Researcher: The site I want to bind is crowded with positive charge. Arginines line a helix and the strand beside it, with small alanine and serine patches, a proline and a few glutamates between them. A binder has to answer the charge and still find something to pack against. The target is the ABM domain-containing protein from Streptomycetaceae, and the binder is a nanobody.

Target sequence: MLRTVLEMRVHEGREDEFRATWLETARAAALLPGCAGQTLLRDPHDPHLHLIMADWADRASLEAFRNSPQRAELSARLETFRASARRRVLETVAHIPARPTEER
Starting nanobody: QVQLQESGGGLVQPGGSLRLSCAASGSIDSLDFVGWYRQVPGKERELVATIARNGSTNFADSARGRFTISRGNAKNTVYLQMNNLKPEDTAVYYCWSLDDDPDYRNTWGQGTQVTVSS

Predicted complex (target, then binder):
Amino acid sequence: MLRTVLEMRVHEGREDEFRATWLETARAAALLPGCAGQTLLRDPHDPHLHLIMADWADRASLEAFRNSPQRAELSARLETFRASARRRVLETVAHIPARPTEER
Amino acid sequence: QVQLQESGGGLVQPGGSLRLSCAASGSIDSLDFVGWYRQVPGKERELVATIARNGSTNFADSARGRFTISRGNAKNTVYLQMNNLKPEDTAVYYCWSLDDDPDYRNTWGQGTQVTVSS
Repeated sequence: MLRTVLEMRVHEGREDEFRATWLETARAAALLPGCAGQTLLRDPHDPHLHLIMADWADRASLEAFRNSPQRAELSARLETFRASARRRVLETVAHIPARPTEER
Repeated sequence: QVQLQESGGGLVQPGGSLRLSCAASGSIDSLDFVGWYRQVPGKERELVATIARNGSTNFADSARGRFTISRGNAKNTVYLQMNNLKPEDTAVYYCWSLDDDPDYRNTWGQGTQVTVSS
């Protein structure tokens, strides 16, 4: 499984617009084969700093996204709300699942 | 960072044709996307046509069947051929690229006006 991390700085005062635009545009990307989820994160101590994390089943799925019109549209629409962006692609090498919930 | 410059806009009658050109300051072969967006004043920019790095093309529904997009790699140029133009196609047309080398970056040209009126 691959994880993409897009780190960006959102313009002051544009955070709500950025989030609304991301939710609107990212839904189409979520329908692409092999997309295992997308998460928008904000640093609580530096609220302009945001991360978009997305999980991909394999390299082929990530490459299809990289060439997709959904990625093109997502990037083009979000740019107006952010000053910078940097993308990383990471492989999952280990994972420890959460303990089962003790509800009884 | 690549720089983009559009040309070929102008005034044309309905049913006419225009060819837009976008000259890049460097190679476009390694870019994730190159293509065209357009904007009518007071509205958001909308996709017209793109070419992905793997050569696949995509068109907005309003453009499909009437427009074509191509590369002139020897000149670092992207072309948008627009046929059977309609008043609805009146907009500023922007050349656009996406690249993640060195960093993740959108690049926009300054725009060229296309006006379709009788």

Modeller: Numbering runs sequentially along each chain, not by an antibody scheme. The structures are computed, and so are the binding effects: plausible as they look, they are predictions and not measurements.

In the starting model, the binder's Asp32 and Asp100 form salt bridges with target arginines, Asp32 with Arg66 and Arg71, Asp100 with Arg66 and Arg87. Binder Phe33 and Trp96 pack on the helix, and Tyr104 lies along the strand. This design is the first parent.

Researcher: Take the second loop first. What happens with Ala52Thr and Asn54Ser together?

Modeller: This candidate shows a large predicted loss, so the parent stays. In the parent, Ala52 packs on target Asn67, and Asn54 packs there too while its backbone hydrogen-bonds to the same residue. With Thr52 and Ser54, the model cannot place either residue reliably. The contacts therefore don't say which mutation hurts, or why.

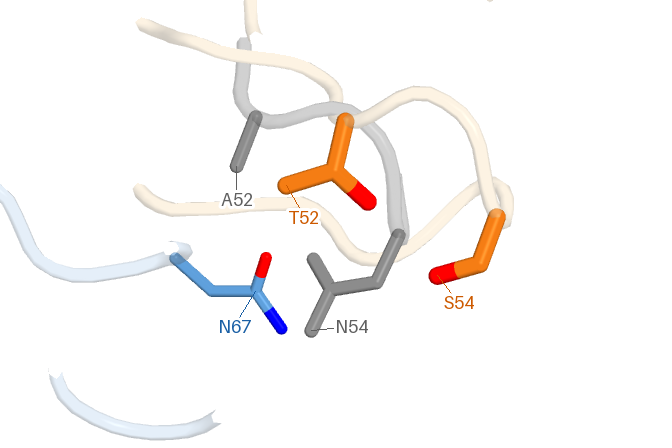
Close-up of Ala52Thr and Asn54Ser near target Asn67, with the old side chains gray, the new ones orange and the target blue. Dashes in these pictures mark polar contacts in a single prediction; some don't hold up in repeat predictions, and the text doesn't count them.

Researcher: And Asn54Asp with Tyr104Ile?

Modeller: The pair is predicted to bind more tightly, and it becomes the new parent. Asp54 keeps both the packing on target Asn67 and the backbone hydrogen bond. Ile104 gives up Tyr104's contacts with Ser75, Arg82 and Arg87, but still packs on Leu6 and Ala85 and keeps its backbone pairing with Ala85. A plausible reason is that a greasy, compact side chain suits Leu6 and Ala85, though the two mutations can't be separated.

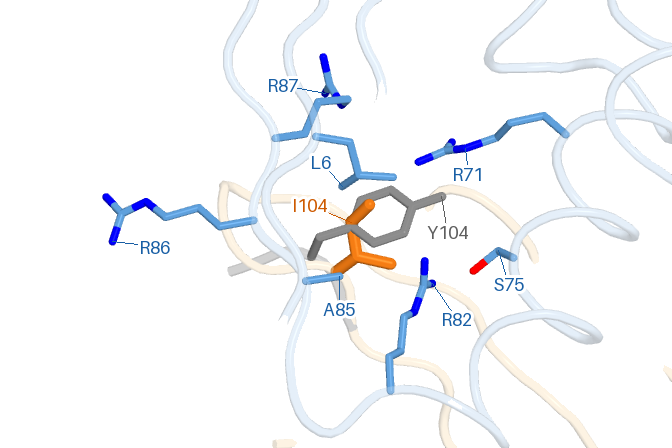
Close-up of Tyr104Ile, with target residues Leu6, Ser75, Arg82, Ala85 and Arg87 among those drawn.

Researcher: From that parent, what do Asp54Thr and Asn106His do?

Modeller: A large predicted loss; the parent is unchanged. Thr54 still packs on target Asn67 but loses the backbone hydrogen bond. His106 keeps Asn106's hydrogen bond to Ser75 and packs on Ser75, Ala76 and Glu79, where Asn106 packs on Glu79 alone. The damage shows elsewhere: Trp96 loses Ala72, Leu98 loses Ser75, and Asp100 loses its salt bridge with Arg66. Perhaps the bulkier histidine unsettles its neighbours.

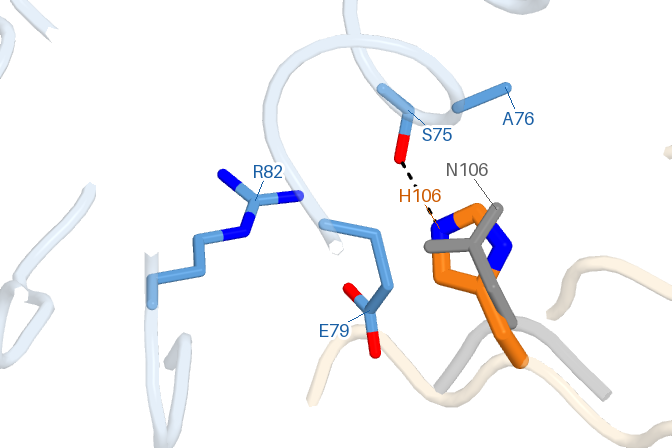
Close-up of Asn106His, with target residues Ser75, Ala76, Glu79 and Arg82.

Researcher: Suppose both positions turn greasy: Asn58Leu and Asn106Leu.

Modeller: That candidate is predicted to bind more weakly, and the parent holds. Leu58 packs on target Pro69 just as Asn58 does. Leu106 packs on Ser75, Ala76 and Glu79 but loses the hydrogen bond to Ser75, and binder Trp108 loses its own to Glu79. Arg53 gains a backbone hydrogen bond to Asn67. The likely cost is polar: leucine's side chain cannot hydrogen-bond to Ser75.

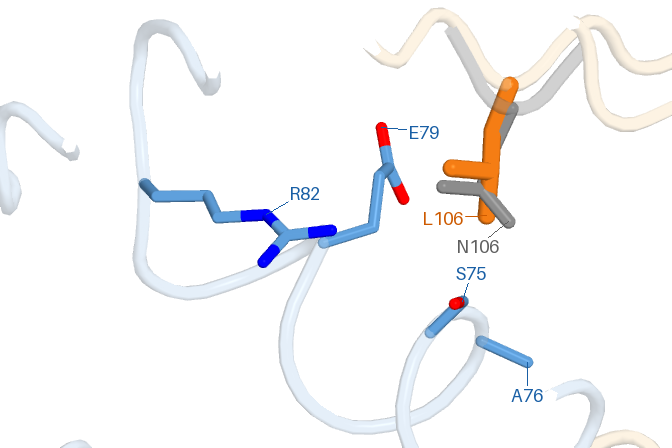
Close-up of Asn106Leu, with target residues Ser75, Ala76, Glu79 and Arg82.

Researcher: Asp32 faces the arginines. What if it becomes aromatic, Asp32Trp, alongside Asn106Gly?

Modeller: The predicted loss is large, and the parent stays. Asp32's salt bridges with target Arg66 and Arg71 give way to Trp32 packing on Asn67 and Ala72, while Gly106 makes no steady contact. The whole pose shifts. Phe33 loses its packing on Arg66, Asn67 and Ser68, while Tyr37 and Glu44 pick up new contacts, including a salt bridge from Glu44 to Arg14. Losing a negative charge beside two arginines probably contributes.

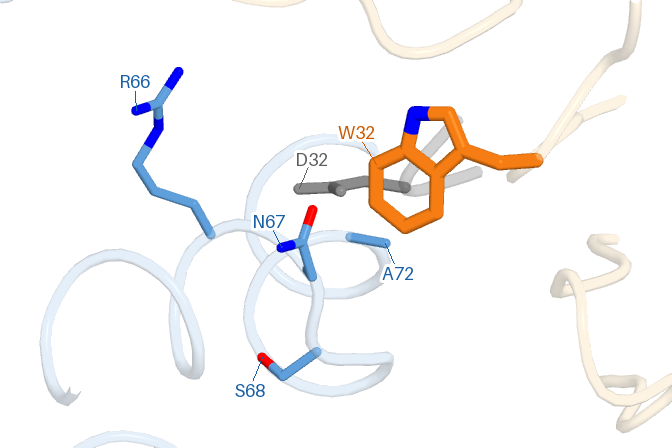
Close-up of Asp32Trp, the old binder laid onto the new pose, with target residues Arg66, Asn67, Ser68 and Ala72.

Researcher: Next, Ser56Asn and Asp100Pro.

Modeller: Another large predicted loss, with no change of parent. Ser56 only grazes target Asn67, whereas Asp100 now bridges Arg66, Arg71 and Arg87 and packs on Arg87. Neither new residue settles into a dependable position. Proline carries no charge to offer those arginines, which may matter more than the change at the edge, but this candidate alone doesn't prove it.

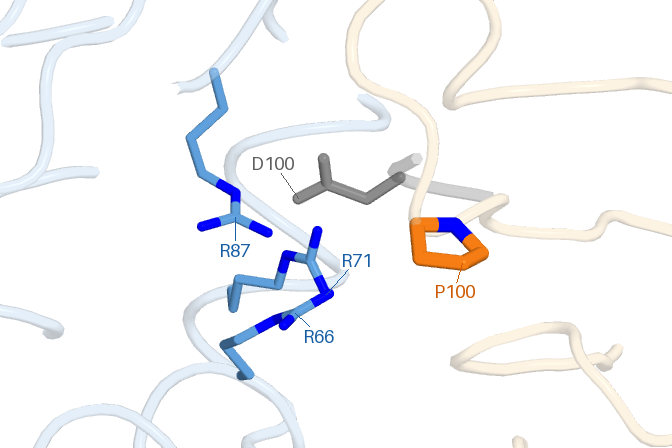
Close-up of Asp100Pro, the variant laid onto the earlier design's pose, with target residues Arg66, Arg71 and Arg87.

Researcher: Could an aromatic ring stand in for that charge? Try Asp100Tyr, with Asp54Asn.

Modeller: The pair is predicted to bind far more weakly, so it is set aside. Tyr100 does pack on target Arg66 and Arg71, but all three salt bridges are gone. Asp32 also loses its salt bridge and packing with Arg71, and Asn54 keeps its packing on Asn67 without the backbone hydrogen bond. The inference is that ring contact doesn't repay the lost charge pairing.

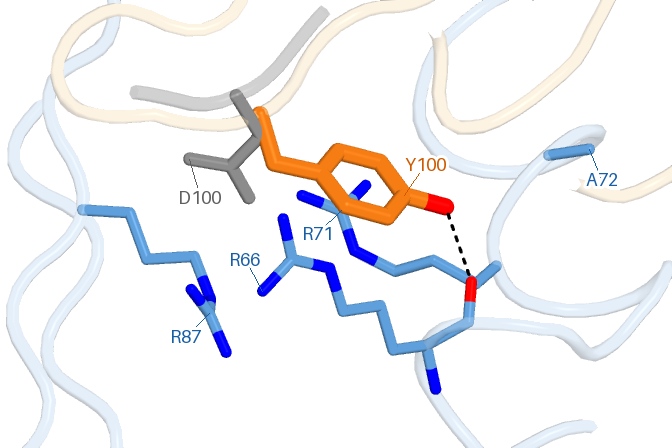
Close-up of Asp100Tyr, with target residues Arg66, Arg71, Ala72 and Arg87.

Researcher: What about Asp54Gly and Asn106Asp?

Modeller: A large predicted loss again; the parent remains. Both residues lose a trustworthy placement, so Asp54's contacts with target Asn67 and Asn106's with Ser75 and Glu79 can't be traced into the new model. One possible factor is charge, since Asp106 would bring a negative group towards the negative Glu79.

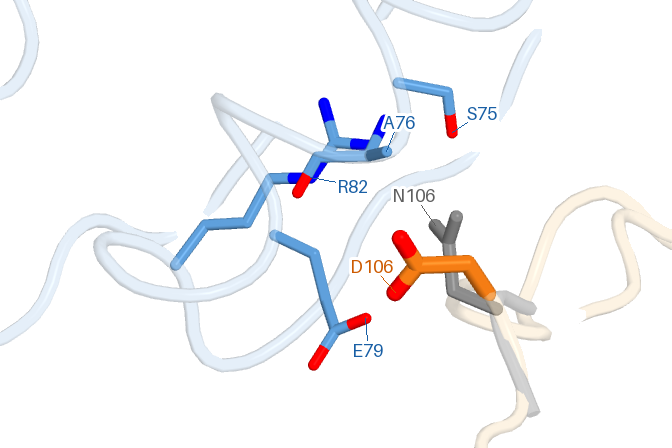
Close-up of Asn106Asp, the variant laid onto the earlier design's pose, with target residues Ser75, Ala76, Glu79 and Arg82.

Researcher: Then go larger in the third loop: Asp100Trp and Pro102Trp.

Modeller: This one carries a predicted loss, though not a large one, and the parent is kept. Trp100 packs on target Leu62, Arg66, Arg71 and Arg87 but forms no salt bridge. Trp102 matches Pro102, packing on Arg86 and pairing backbone to backbone with Arg87. Asp99 gains a backbone hydrogen bond to Arg71, while Asp54 loses its own to Asn67. Wide packing seems not to make up for the missing negative charge.

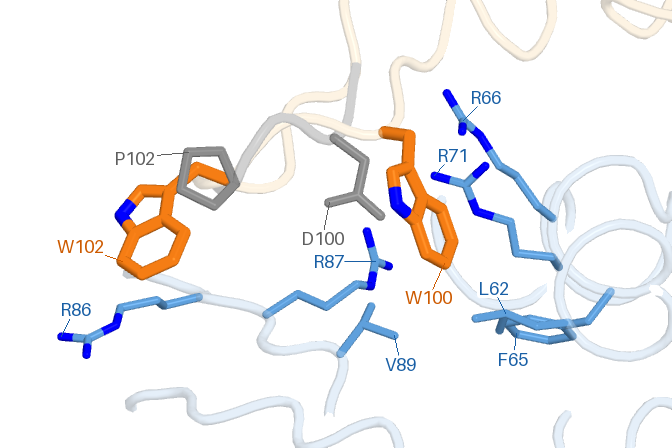
Close-up of Asp100Trp and Pro102Trp, with target residues Leu62, Arg66, Arg71, Arg86 and Arg87 among those drawn.

Researcher: Leu98 sits near Arg71. Does a negative charge help there, as Leu98Glu with Asp54Asn?

Modeller: No: the predicted loss is large, and the parent stands. Leu98 packs on target Arg71 and Ser75 in the parent. Glu98 might look attractive beside an arginine, yet neither it nor Asn54 takes up a confident position. The contacts offer no explanation beyond that.

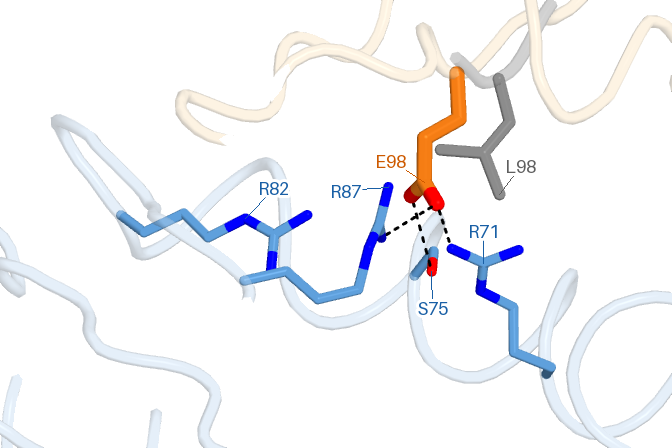
Close-up of Leu98Glu, with target residues Arg71, Ser75, Arg82 and Arg87.

Researcher: Back to position 52, with Ala52Pro and Arg105Thr.

Modeller: A predicted gain, and this candidate becomes the new parent. Pro52 packs on target Asn67 as Ala52 does, and position 105 makes no steady contact before or after. Asp103 regains a salt bridge with Arg86. Removing a positive charge from a binder that faces so many arginines may help, but the share owed to each mutation is unknown.

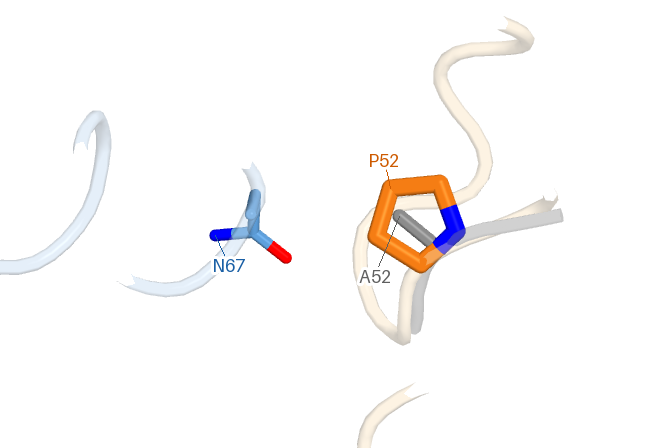
Close-up of Ala52Pro, with target residue Asn67.

Researcher: If position 100 keeps polarity but not charge, as Asp100Ser, and Ser56Leu comes with it?

Modeller: The model predicts a large loss, and the parent is retained. Ser100 hydrogen-bonds to target Arg71, and its backbone to Arg87, in place of Asp100's salt bridges with both. Leu56 makes no steady contact. Leu47 also loses its packing on Glu73, and Leu98 its packing on Arg71. Neutral hydrogen bonds are probably a poor exchange for charge pairing here.

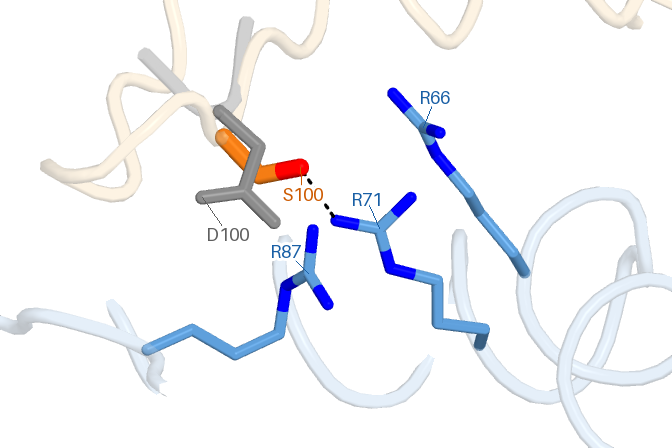
Close-up of Asp100Ser, with target residues Arg66, Arg71 and Arg87.

Researcher: Phe33 packs on the helix. What does adding a hydroxyl do, Phe33Tyr, together with Pro102Asp?

Modeller: It comes with a large predicted loss, so nothing carries forward. On paper Tyr33 looks richer: it keeps Phe33's packing on target Arg66, Asn67, Ser68 and Ala72, adds Arg71, and its side chain hydrogen-bonds to the backbone of residues 66 to 68. Asp102 touches Arg86 and Arg87 as lightly as Pro102 does. These contacts do not explain the result.

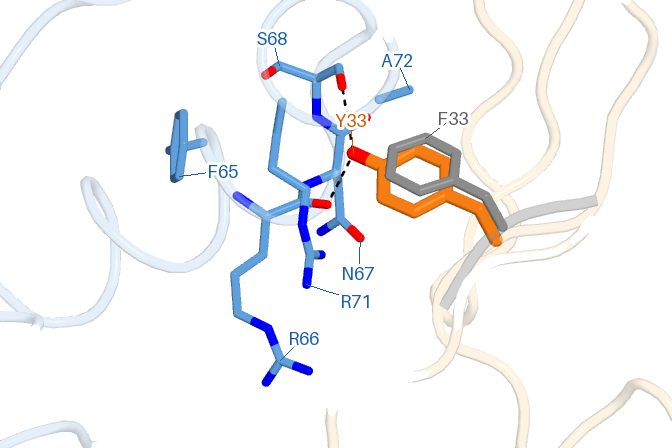
Close-up of Phe33Tyr, with target residues Arg66, Asn67, Ser68, Arg71 and Ala72 among those drawn.

Researcher: Glu79 lies near position 106. How does a positive charge fare, Asn106Arg with Arg53His?

Modeller: Badly, by prediction: the loss is large and the parent stays. Arg53 merely brushes target Asn67, while Asn106 hydrogen-bonds to Ser75 and packs on Glu79. Neither replacement is placed with confidence. Arginine is much larger than asparagine and may not fit the same space, whatever its attraction to Glu79.

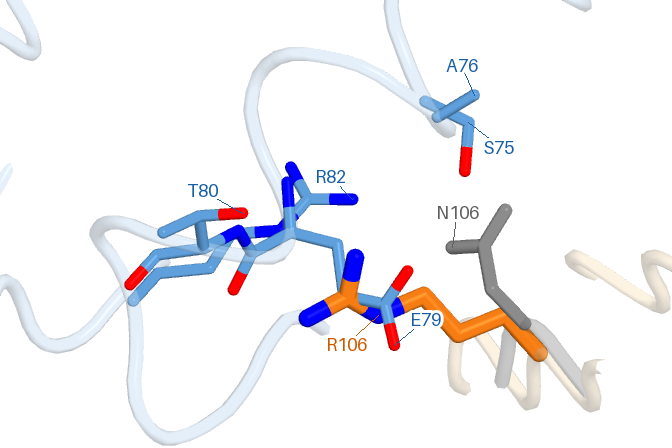
Close-up of Asn106Arg, the variant laid onto the earlier design's pose, with target residues Ser75, Ala76, Glu79, Thr80 and Arg82.

Researcher: And two tyrosines, Pro52Tyr and Asp103Tyr?

Modeller: They are predicted to bind much more weakly together, and the parent is unchanged. Pro52 packs on target Asn67 and Asp103 bridges Arg86; after the swap, neither position is modelled reliably. Tyrosine cannot replace Asp103's negative charge, which may be part of the cost.

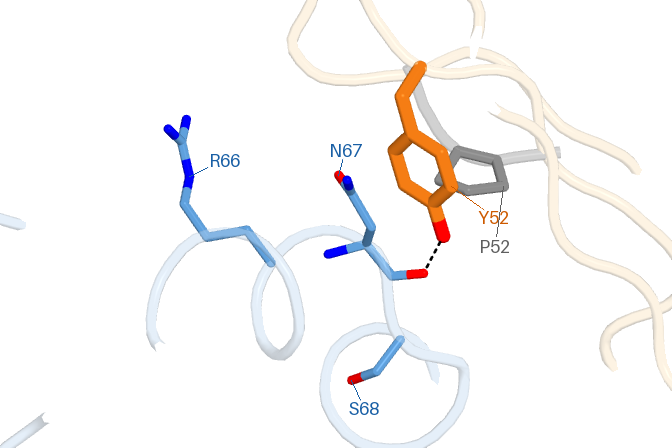
Close-up of Pro52Tyr, with target residues Arg66, Asn67 and Ser68.

Researcher: Now Arg53Ile and Pro102Arg.

Modeller: A predicted loss of ordinary size leaves the parent in place. Ile53 grazes target Asn67 just as Arg53 does. Arg102 still touches Arg86 lightly but no longer reaches Arg87. Like charges repel, so another arginine beside these two is a reasonable suspect.

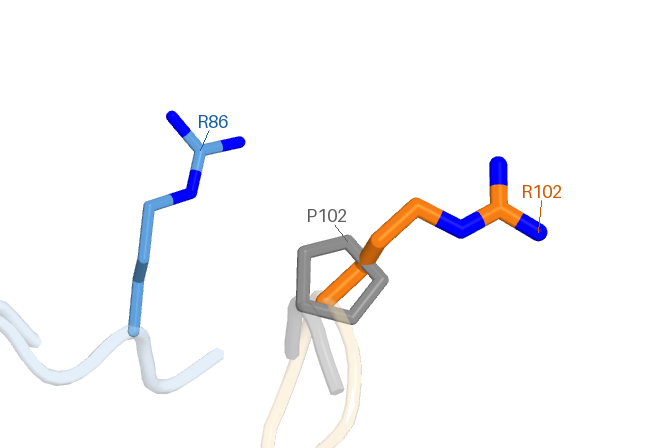
Close-up of Pro102Arg, with target residue Arg86.

Researcher: The opposite charge at 53, then: Arg53Asp, paired with Asn58Trp.

Modeller: The pair is predicted to bind more tightly and becomes the new parent. Trp58 packs on target Pro69, as Asn58 does, and binder Leu47 now joins it there. Asp53 still only brushes Asn67. There is a price: Asp32 loses its salt bridges with Arg66 and Arg71, and Asp54 its backbone hydrogen bond to Asn67. A broad aromatic surface against proline may outweigh that, though Asp53 could contribute too.

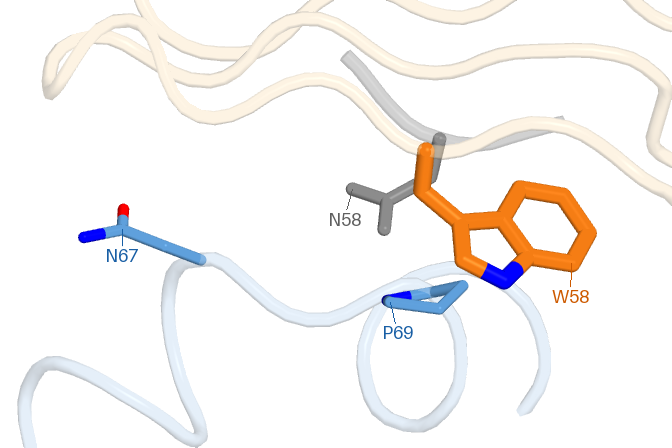
Close-up of Asn58Trp, with target residues Asn67 and Pro69.

Researcher: What do Asp103Gly and Asn106Gln do to this parent?

Modeller: They bring a large predicted loss, and the parent stands. Asp103 lightly touches target Ala85 and Arg86, while Asn106 hydrogen-bonds to Ser75 and packs on Ser75 and Glu79. Neither Gly103 nor Gln106 has a reliable position. Glutamine keeps the amide but is longer, so size may matter at 106; the paired change leaves that open.

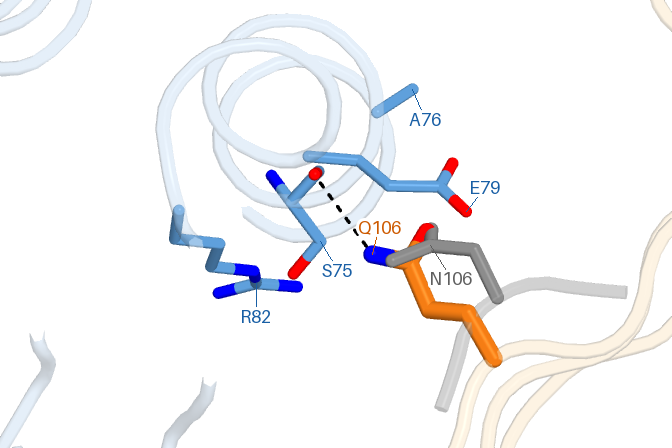
Close-up of Asn106Gln, with target residues Ser75, Ala76, Glu79 and Arg82.

Researcher: So which design is best overall?

Modeller: The parent carrying Ala52Pro, Arg53Asp, Asn54Asp, Asn58Trp, Tyr104Ile and Arg105Thr. It is predicted to bind far more tightly than the start, with moderate confidence in its modelled interface.

Final nanobody: QVQLQESGGGLVQPGGSLRLSCAASGSIDSLDFVGWYRQVPGKERELVATIPDDGSTWFADSARGRFTISRGNAKNTVYLQMNNLKPEDTAVYYCWSLDDDPDITNTWGQGTQVTVSS

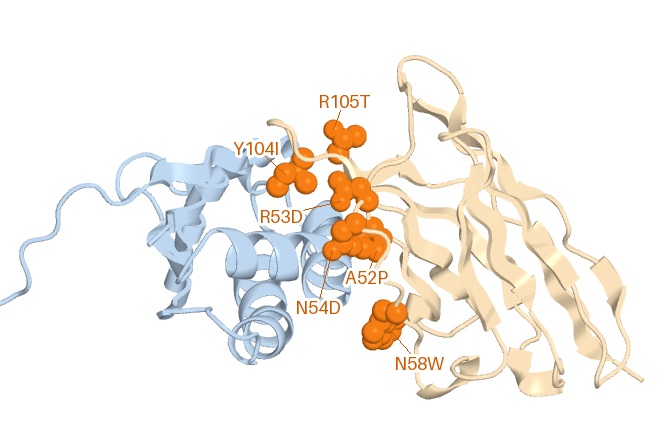
The whole final complex, with the target pale blue, the binder pale orange and the side chains that differ from the start shown as orange spheres.

Researcher: What does this target want from a binder?

Modeller: The predictions favor negative charge at the centre. Asp100 bridges target Arg66, Arg71 and Arg87, and every candidate that replaces it, with Pro, Tyr, Trp or Ser, is predicted to lose. Around it they favor hydrophobic packing: Phe33 and Trp96 on the helix, Leu98 by Arg71 and Ser75, Ile104 against Leu6 and Ala85, and Trp58 with Leu47 on Pro69.

Position 106 wants a compact polar side chain. Asn106 reaches Ser75 and Glu79, and His, Leu, Gly, Asp, Arg and Gln all appear in losing pairs. In the second loop, Pro52 and Asp54 sit against Asn67 in the final model, where Asp54's side chain hydrogen-bonds to it.

Researcher: And what should I avoid?

Modeller: Trading Asp100's charge for bulk or neutral polarity, enlarging Asn106, or adding positive charge near the arginines. Extra contacts are no guarantee either, as Phe33Tyr shows. Every candidate changes two positions at once, so these are leanings, not isolated effects. Testing the mutations singly is the way to firm them up.